User: A tryptophan sits on a strand at this arginine-rich site on a bacterial toxin of the RelE/ParE family, from a type II toxin-antitoxin system. The binder is an 88-residue, three-helix minibinder.

Target: MEVRVTKRAQAHIDRAALWWDENRPLAPEAFDEELAEAFSLLSAEPGIGAPVLNVHARGVRRVHLARVHYYLYYRVRGSRVEVLALWHTSRGIGPFL

Starting binder: NKKEQKRMVKRFKETTDELIEMVREVLEEAYKEPDEDMLAALAIYPVIMEELLEAARKKLRGKKAKKLIKQREEFLEEHKKSLEELMQ

Predicted starting complex, target first:
Amino acid sequence: MEVRVTKRAQAHIDRAALWWDENRPLAPEAFDEELAEAFSLLSAEPGIGAPVLNVHARGVRRVHLARVHYYLYYRVRGSRVEVLALWHTSRGIGPFL
Amino acid sequence: NKKEQKRMVKRFKETTDELIEMVREVLEEAYKEPDEDMLAALAIYPVIMEELLEAARKKLRGKKAKKLIKQREEFLEEHKKSLEELMQ
Repeated sequence: MEVRVTKRAQAHIDRAALWWDENRPLAPEAFDEELAEAFSLLSAEPGIGAPVLNVHARGVRRVHLARVHYYLYYRVRGSRVEVLALWHTSRGIGPFL
Repeated sequence: NKKEQKRMVKRFKETTDELIEMVREVLEEAYKEPDEDMLAALAIYPVIMEELLEAARKKLRGKKAKKLIKQREEFLEEHKKSLEELMQ
């Protein structure tokens, strides 16, 4: 299944990648690697993400990029996976990073 | 410890400031010419903020942290109202 990244989601990805390069220089490839793995997983198994329970975000799911502490939000539209957002998890606030 | 609290409060402020900036930009565009991608993003941002607030209430302590949390709660309520208007 084809994966499309929306303009907004691409901006989120770009900001996260820059942050990672600046703040995690000892693991420079981790963000890009886990993001690529997530895209591959969604292309093969678009139903694998957890549903987002919100009245305004119907059909939205998310996958946990656990090694880099991001959620990737997506929706299946027709024959495509649409990546809608990427944002740091609540663990990104705490000392666990 | 207090050093760790200070770092966490700073991180909370930074990530929520970024989210607020994005919400304001998307809302401004959506009030002019909404599209499905904008509305989807606007619907996701409250989910993100709620989770960050829940973590902050549990982990953050002190007067500065409480002020930031309250400011973000007020922003979240304002955003939800704007989203309801757009989705009518």

How should I read the comparisons?

Model: Each design is built from and compared with the reference, the best binder so far. All structures and binding effects are computed estimates that only experiments could confirm.

User: If we introduce A43R, I48V and E51D, should we expect the binder to improve?

Model: No, expect a decline. On binder helix 2, R43 keeps target H56 but loses A57. The shorter V48 still meets target Y73 and W87, and D51 still pairs with target R62. Binder Y45 and E84 lose their hydrogen bonds to target H12 and H56, suggesting a disturbed fit.

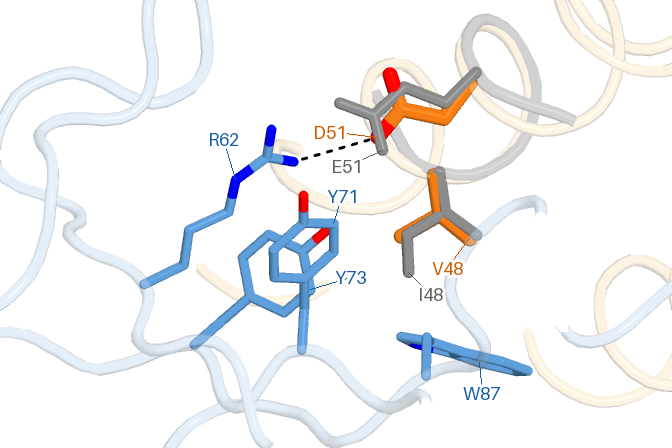
E51D and I48V near target R62, Y73 and W87, with old side chains gray, new ones orange and target residues blue. In every panel, a dashed line is a polar contact in that particular model; the text counts only contacts that most of the models share.

User: What do F12Q, V26W and E36K do to affinity?

Model: They reduce predicted affinity sharply, leaving no reliable binding arrangement. In the reference, binder F12 grazes target I93, V26 rests against target R8, and E36 forms a salt bridge with target R77. Lysine may repel that arginine, and tryptophan may be too bulky.

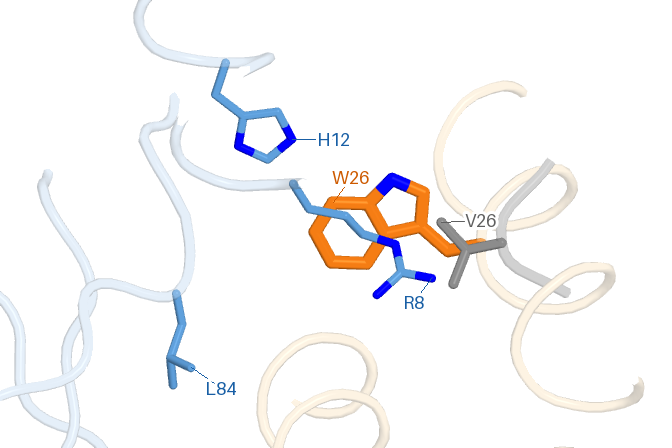
V26W beside target R8, H12 and L84.

User: Should E18K with D37E and E84K be avoided?

Model: Yes, predicted binding drops steeply, and the binder's placement becomes uncertain. Binder E18 and D37 ordinarily pair with target R15 and R4, while E84 hydrogen-bonds to target H56. Turning acids into lysines probably suits this positive surface poorly.

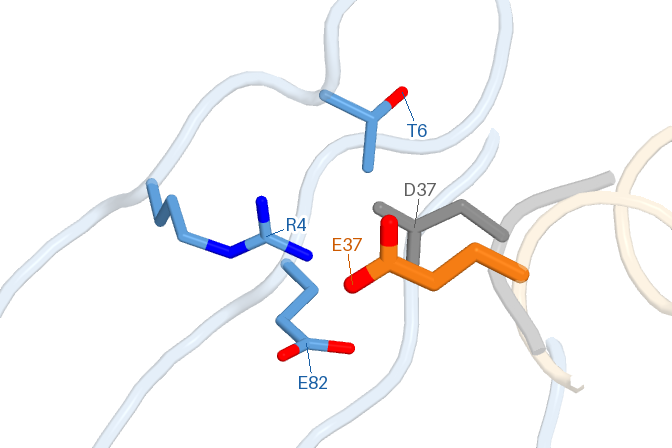
D37E, overlaid on the reference pose, with target R4, T6 and E82.

User: Weaker or stronger: the binder with L19S, Y45R and E84H?

Model: Much weaker in the prediction, with no dependable pose. In the reference, binder L19 touches target W87, while Y45 and E84 hydrogen-bond to target H12 and H56. Serine offers the tryptophan less nonpolar surface, and arginine may bring unwelcome positive charge.

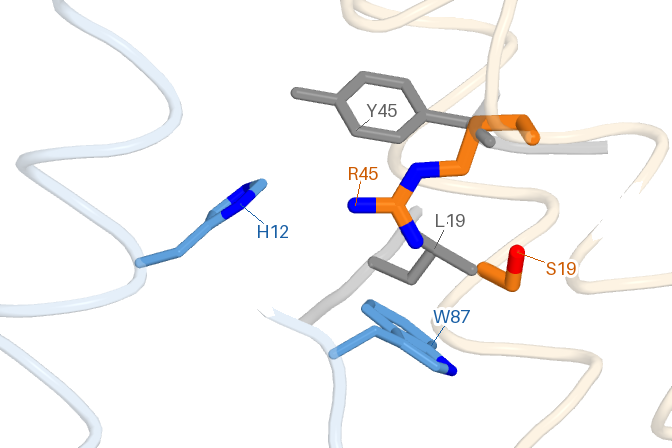
Y45R and L19S near target H12 and W87.

User: Should we expect improvement from R11P, Y45R and L52E?

Model: No, expect a large decline, with no trustworthy complex to inspect. Proline could disrupt binder helix 1, where R11 only skims the target. The design also replaces the tyrosine facing target H12 and puts a charge where leucine meets the hydrophobic target I93.

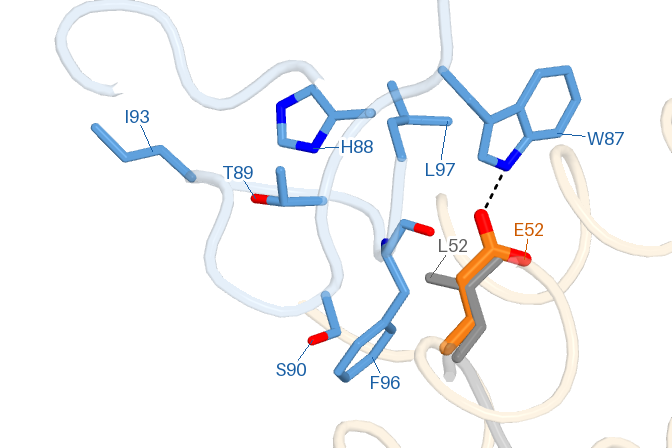
L52E among target W87, S90, I93 and F96.

User: What happens to affinity with R11K, A40E and M87W?

Model: It is predicted to fall substantially. Binder K11 settles against target I93, W87 on binder helix 3 finds no lasting partner, and binder E84 loses its bond to target H56. Position 40 trades packing against target L84 for salt bridges with R75 and R77, so added charge pairs do not guarantee a gain.

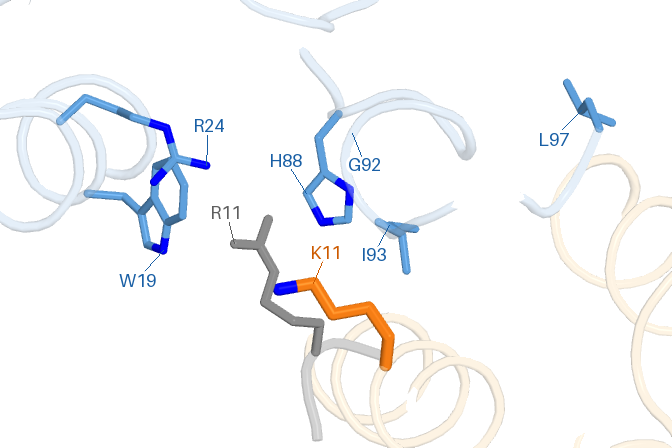
R11K near target W19, G92, I93 and L97.

User: Should we avoid combining E18I, M22Y and E36W?

Model: Yes, modelled binding drops greatly. Binder I18 loses target R15 and W87, while Y22 keeps target H12 and W87 but loses R15. Binder W36 lies against target R75, R77 and L84 without the former salt bridge, and binder D37 loses its pairing with target R4. The added bulk apparently cannot replace those charge interactions.

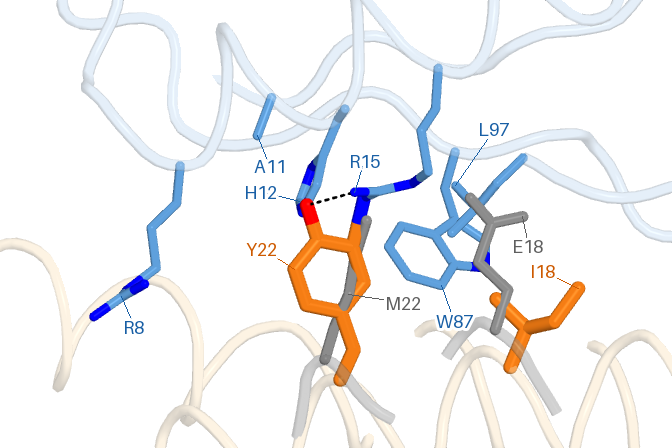
M22Y and E18I with target H12, R15 and W87.

User: Weaker or stronger with E4M, Y45R and L60A?

Model: Far weaker, as computed, and the binder cannot be placed with confidence. Binder E4 and L60 hardly reach the target in the reference, whereas Y45 bonds to target H12. Every design containing Y45R fares this way, which makes it a suspect, though it never appears alone.

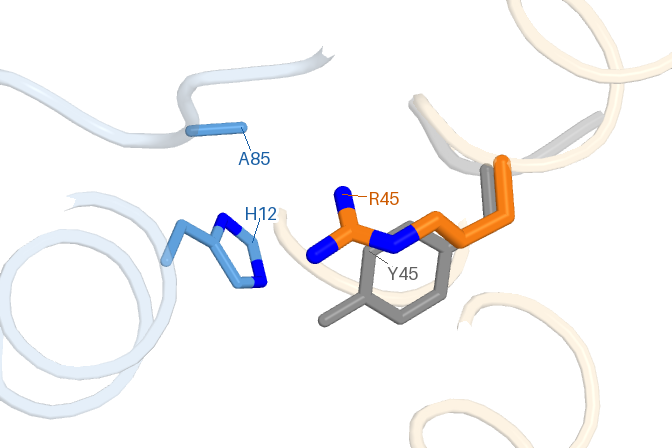
Y45R, superimposed on the reference pose, beside target H12 and A85.

User: If we introduce I44Y, A55I and L83F, should the binder improve?

Model: No, expect a steep decline and no settled pose. Binder I44 normally nestles among target V60, Y73, L84 and A85, where tyrosine may not fit. The other changes add bulk facing target S90 and H56 and could contribute.

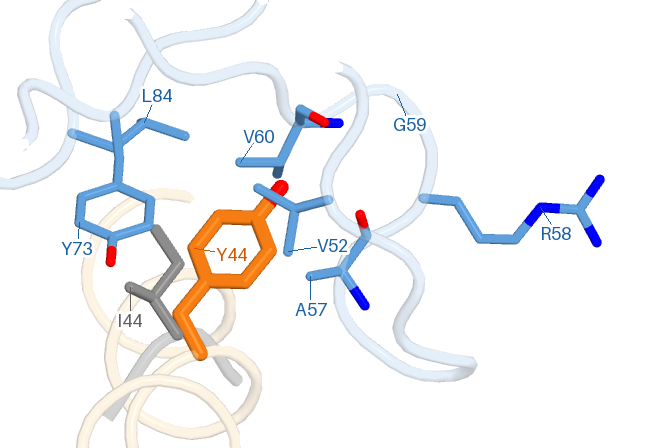
I44Y, laid onto the reference pose, among target V60, Y73 and L84.

User: What do M8L, A41L and L52A do to affinity?

Model: They raise predicted affinity, and this design becomes the reference. Where binder A41 only brushes target R8, L41 lies against R8 and H12, plausibly filling spare room. Position 52 exchanges target I93 for a backbone hydrogen bond with S90, and position 8 gives up target I93 and G94. The gain comes despite binder Y45 losing target H12, and no single change can be credited.

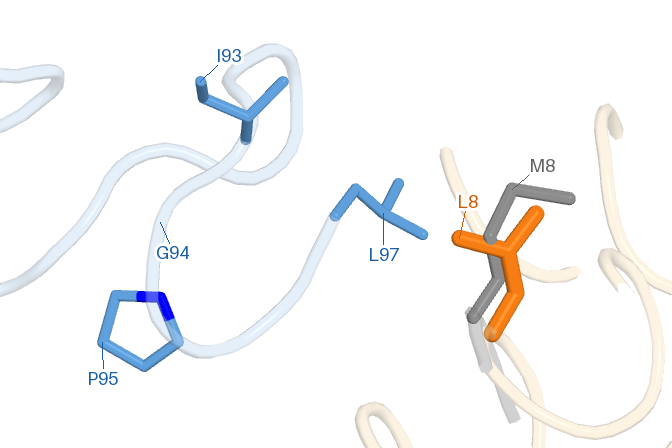
M8L near target I93, G94 and P95.

User: Should E18D with A43V and I44V be avoided?

Model: Yes, expected binding drops markedly. Binder D18 keeps the salt bridge to target R15 but loses W87, and V43 shifts from target H56 and A57 to V55 and R58. Binder V44 no longer reaches target L84, suggesting that valine underfills this hydrophobic patch.

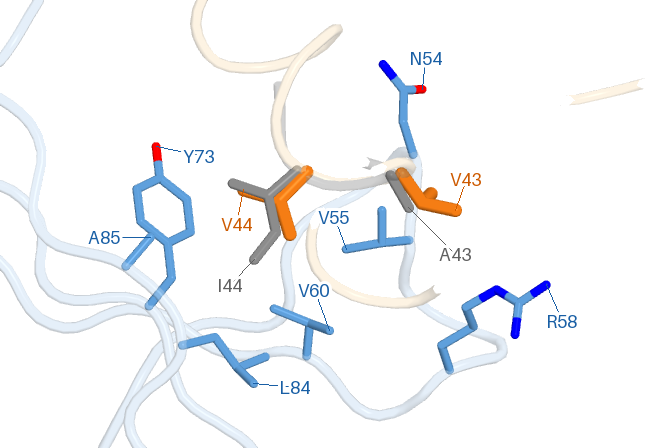
I44V and A43V with target V55, R58, V60, Y73 and L84.

User: Weaker or stronger: the binder with M38A, P46V and A55E?

Model: Stronger by prediction, so these changes join the reference. All lie in binder helix 2 and make only faint contact: A38 with target R8, V46 with N54 and H56, and E55 with S90. Elsewhere, binder D35 gains a salt bridge to target R8, I44 regains target A85, and Y45 again bonds to target H12. Removing proline may regularize the helix, and trimming methionine may free that arginine.

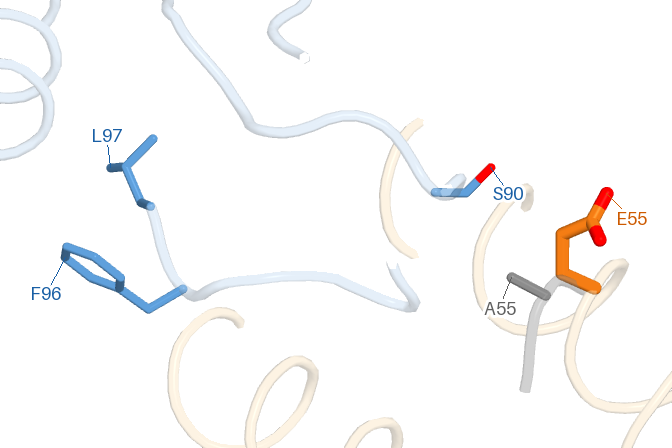
A55E beside target S90, F96 and L97.

User: Should we expect L41P, A43V and I44T to improve the binder?

Model: No, expect a large decline, without a credible docked arrangement. Proline replaces the leucine against target R8 and H12 and may distort binder helix 2. Threonine brings polarity to the patch around target V60 and L84, while valine adds bulk near target H56.

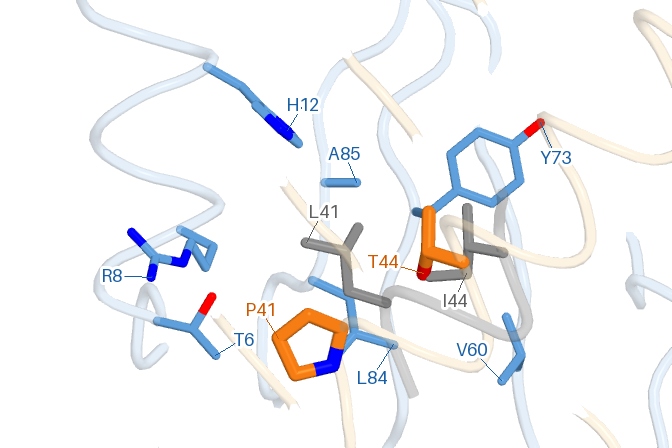
I44T and L41P with target R8, H12, V60, Y73 and L84.

User: How do R11K, V47A and A52L affect affinity?

Model: They leave predicted affinity about the same, so the reference stays. Binder K11 trades target I93 and G94 for a hydrogen bond to the S90 backbone, A47 loses target V52, and L52 reaches target G92. Binder T15 and E18 also engage target R91, so gains may offset losses.

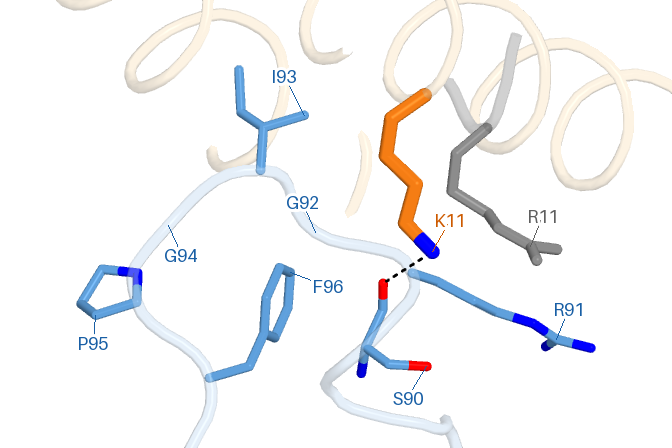
R11K along target S90, R91, I93 and G94.

User: Should we avoid combining D35Y, Y45T and K80L?

Model: Yes, computed binding drops. In the binder's loop, Y35 forfeits the salt bridge with target R8, and the small T45 loses target H12 and W87. Binder L80 still touches target H56, so the other changes look likelier causes.

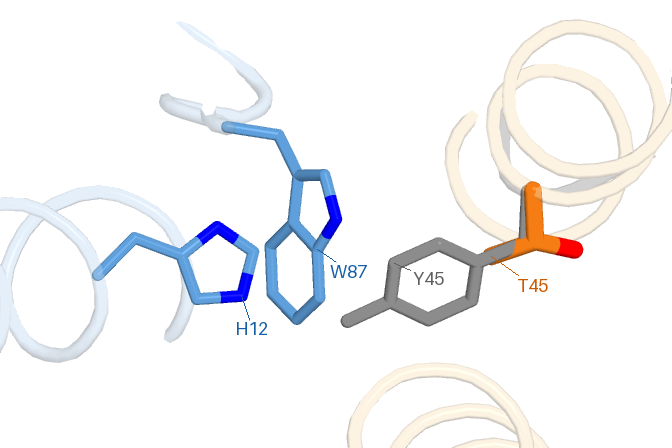
Y45T near target H12 and W87.

User: Weaker or stronger with A40S, Y45F and E51H?

Model: Predicted to be much weaker. Binder F45 keeps target W87 but lacks the hydroxyl that bonds to H12, and H51 loses the salt bridge to target R62. Binder S40 swaps packing against target L84 for a hydrogen bond with R75, apparently too little compensation.

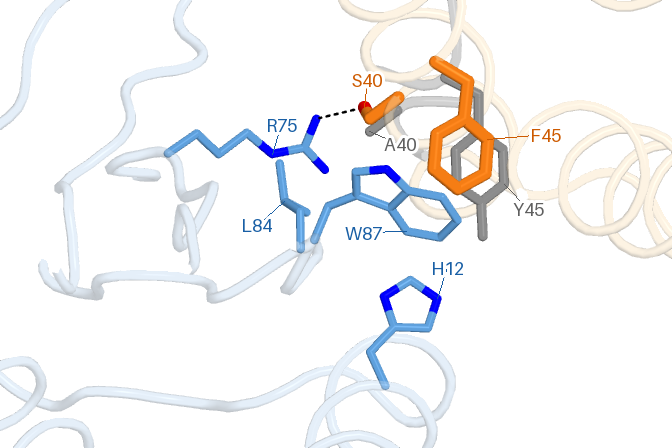
Y45F and A40S with target H12, R75, L84 and W87.

User: If we introduce T15I, D37N and V47H, should we expect improvement?

Model: No, expect a pronounced decline. Binder D37 pairs with target R4 and R75, whereas neutral N37 manages only a hydrogen bond to R75, so the charge probably matters. Binder I15 also loses target I93, and H47 keeps target V52 but loses N54.

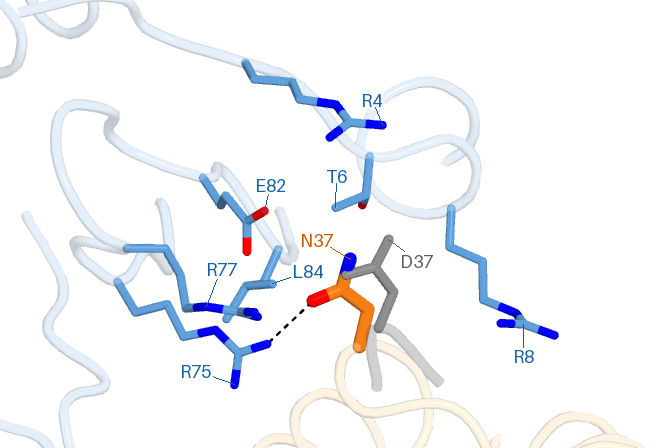
D37N among target R4, T6, R75 and E82.

User: What do F12A, E18S and A40R do to affinity?

Model: They greatly reduce modelled affinity. Binder A12 scarcely reaches target I93, which phenylalanine presses against, and position 18 has no stable contact before or after. Binder R40 touches target V60, R75 and L84, but its charge beside R75 is probably repulsive.

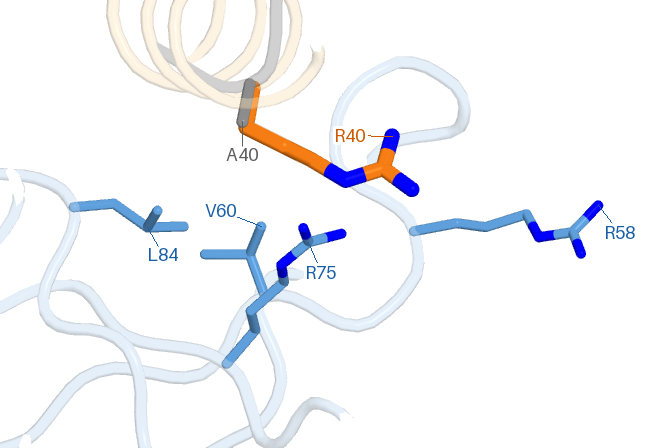
A40R near target R58, V60, R75 and L84.

User: Should R11I with L19S and M87W be avoided?

Model: Yes, predicted binding drops. Binder I11 keeps target I93 but loses G94, S19 still meets target W87, and the new tryptophan reaches target H56. Binder A40 loses target L84, while L41 and Y45 stop packing against target H12. The local contacts do not explain that loosening.

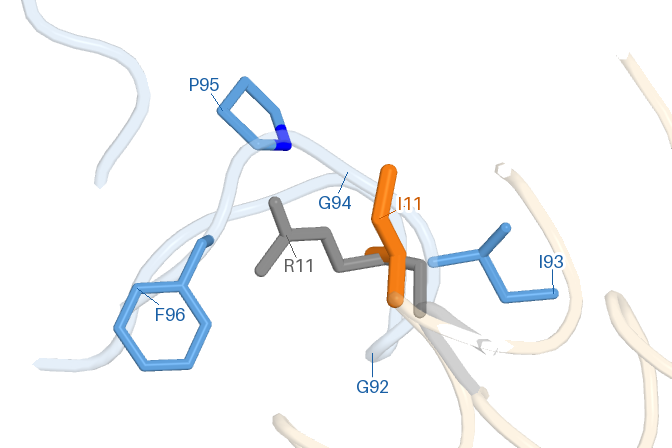
R11I beside target G92, I93, G94 and F96.

User: Which design comes out best overall?

Model: The one carrying M8L, A41L and L52A together with M38A, P46V and A55E. It is predicted to bind far better than the start, with a confidently modelled interface.

Final binder: NKKEQKRLVKRFKETTDELIEMVREVLEEAYKEPDEDALALLAIYVVIMEEALEEARKKLRGKKAKKLIKQREEFLEEHKKSLEELMQ

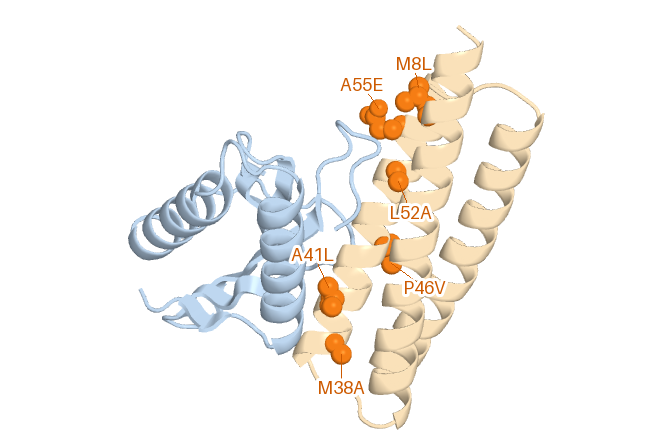
The whole final complex, with the target pale blue, the binder pale orange and side chains that differ from the start as orange spheres.

User: What does this target want from a binder?

Model: The predictions favor a closely fitting, largely hydrophobic face on binder helix 2, although grouped changes make each preference an inference. That means isoleucine at 44 against target V60, Y73, L84 and A85, leucine at 41 against target R8 and H12, and small alanines at 40 and 43. Binder V47 covers target V52 and N54, and I48 covers target Y73 and W87. Tyrosine at 45 offers a ring to target W87 and a hydroxyl to H12.

Around that face they favor acids: binder E29 and D35 for target R8, E36 for R77, D37 for R4 and R75, and E51 for R62. On the flanks, nonpolar binder L19 and M22 cover target W87, binder R11, F12 and T15 meet target I93, and binder K80, L83 and E84 meet target H56.

The predictions disfavor designs that put proline in the helices, neutralize or reverse the paired acids, place arginine at binder positions 40, 43 or 45, or make position 44 larger, smaller or more polar.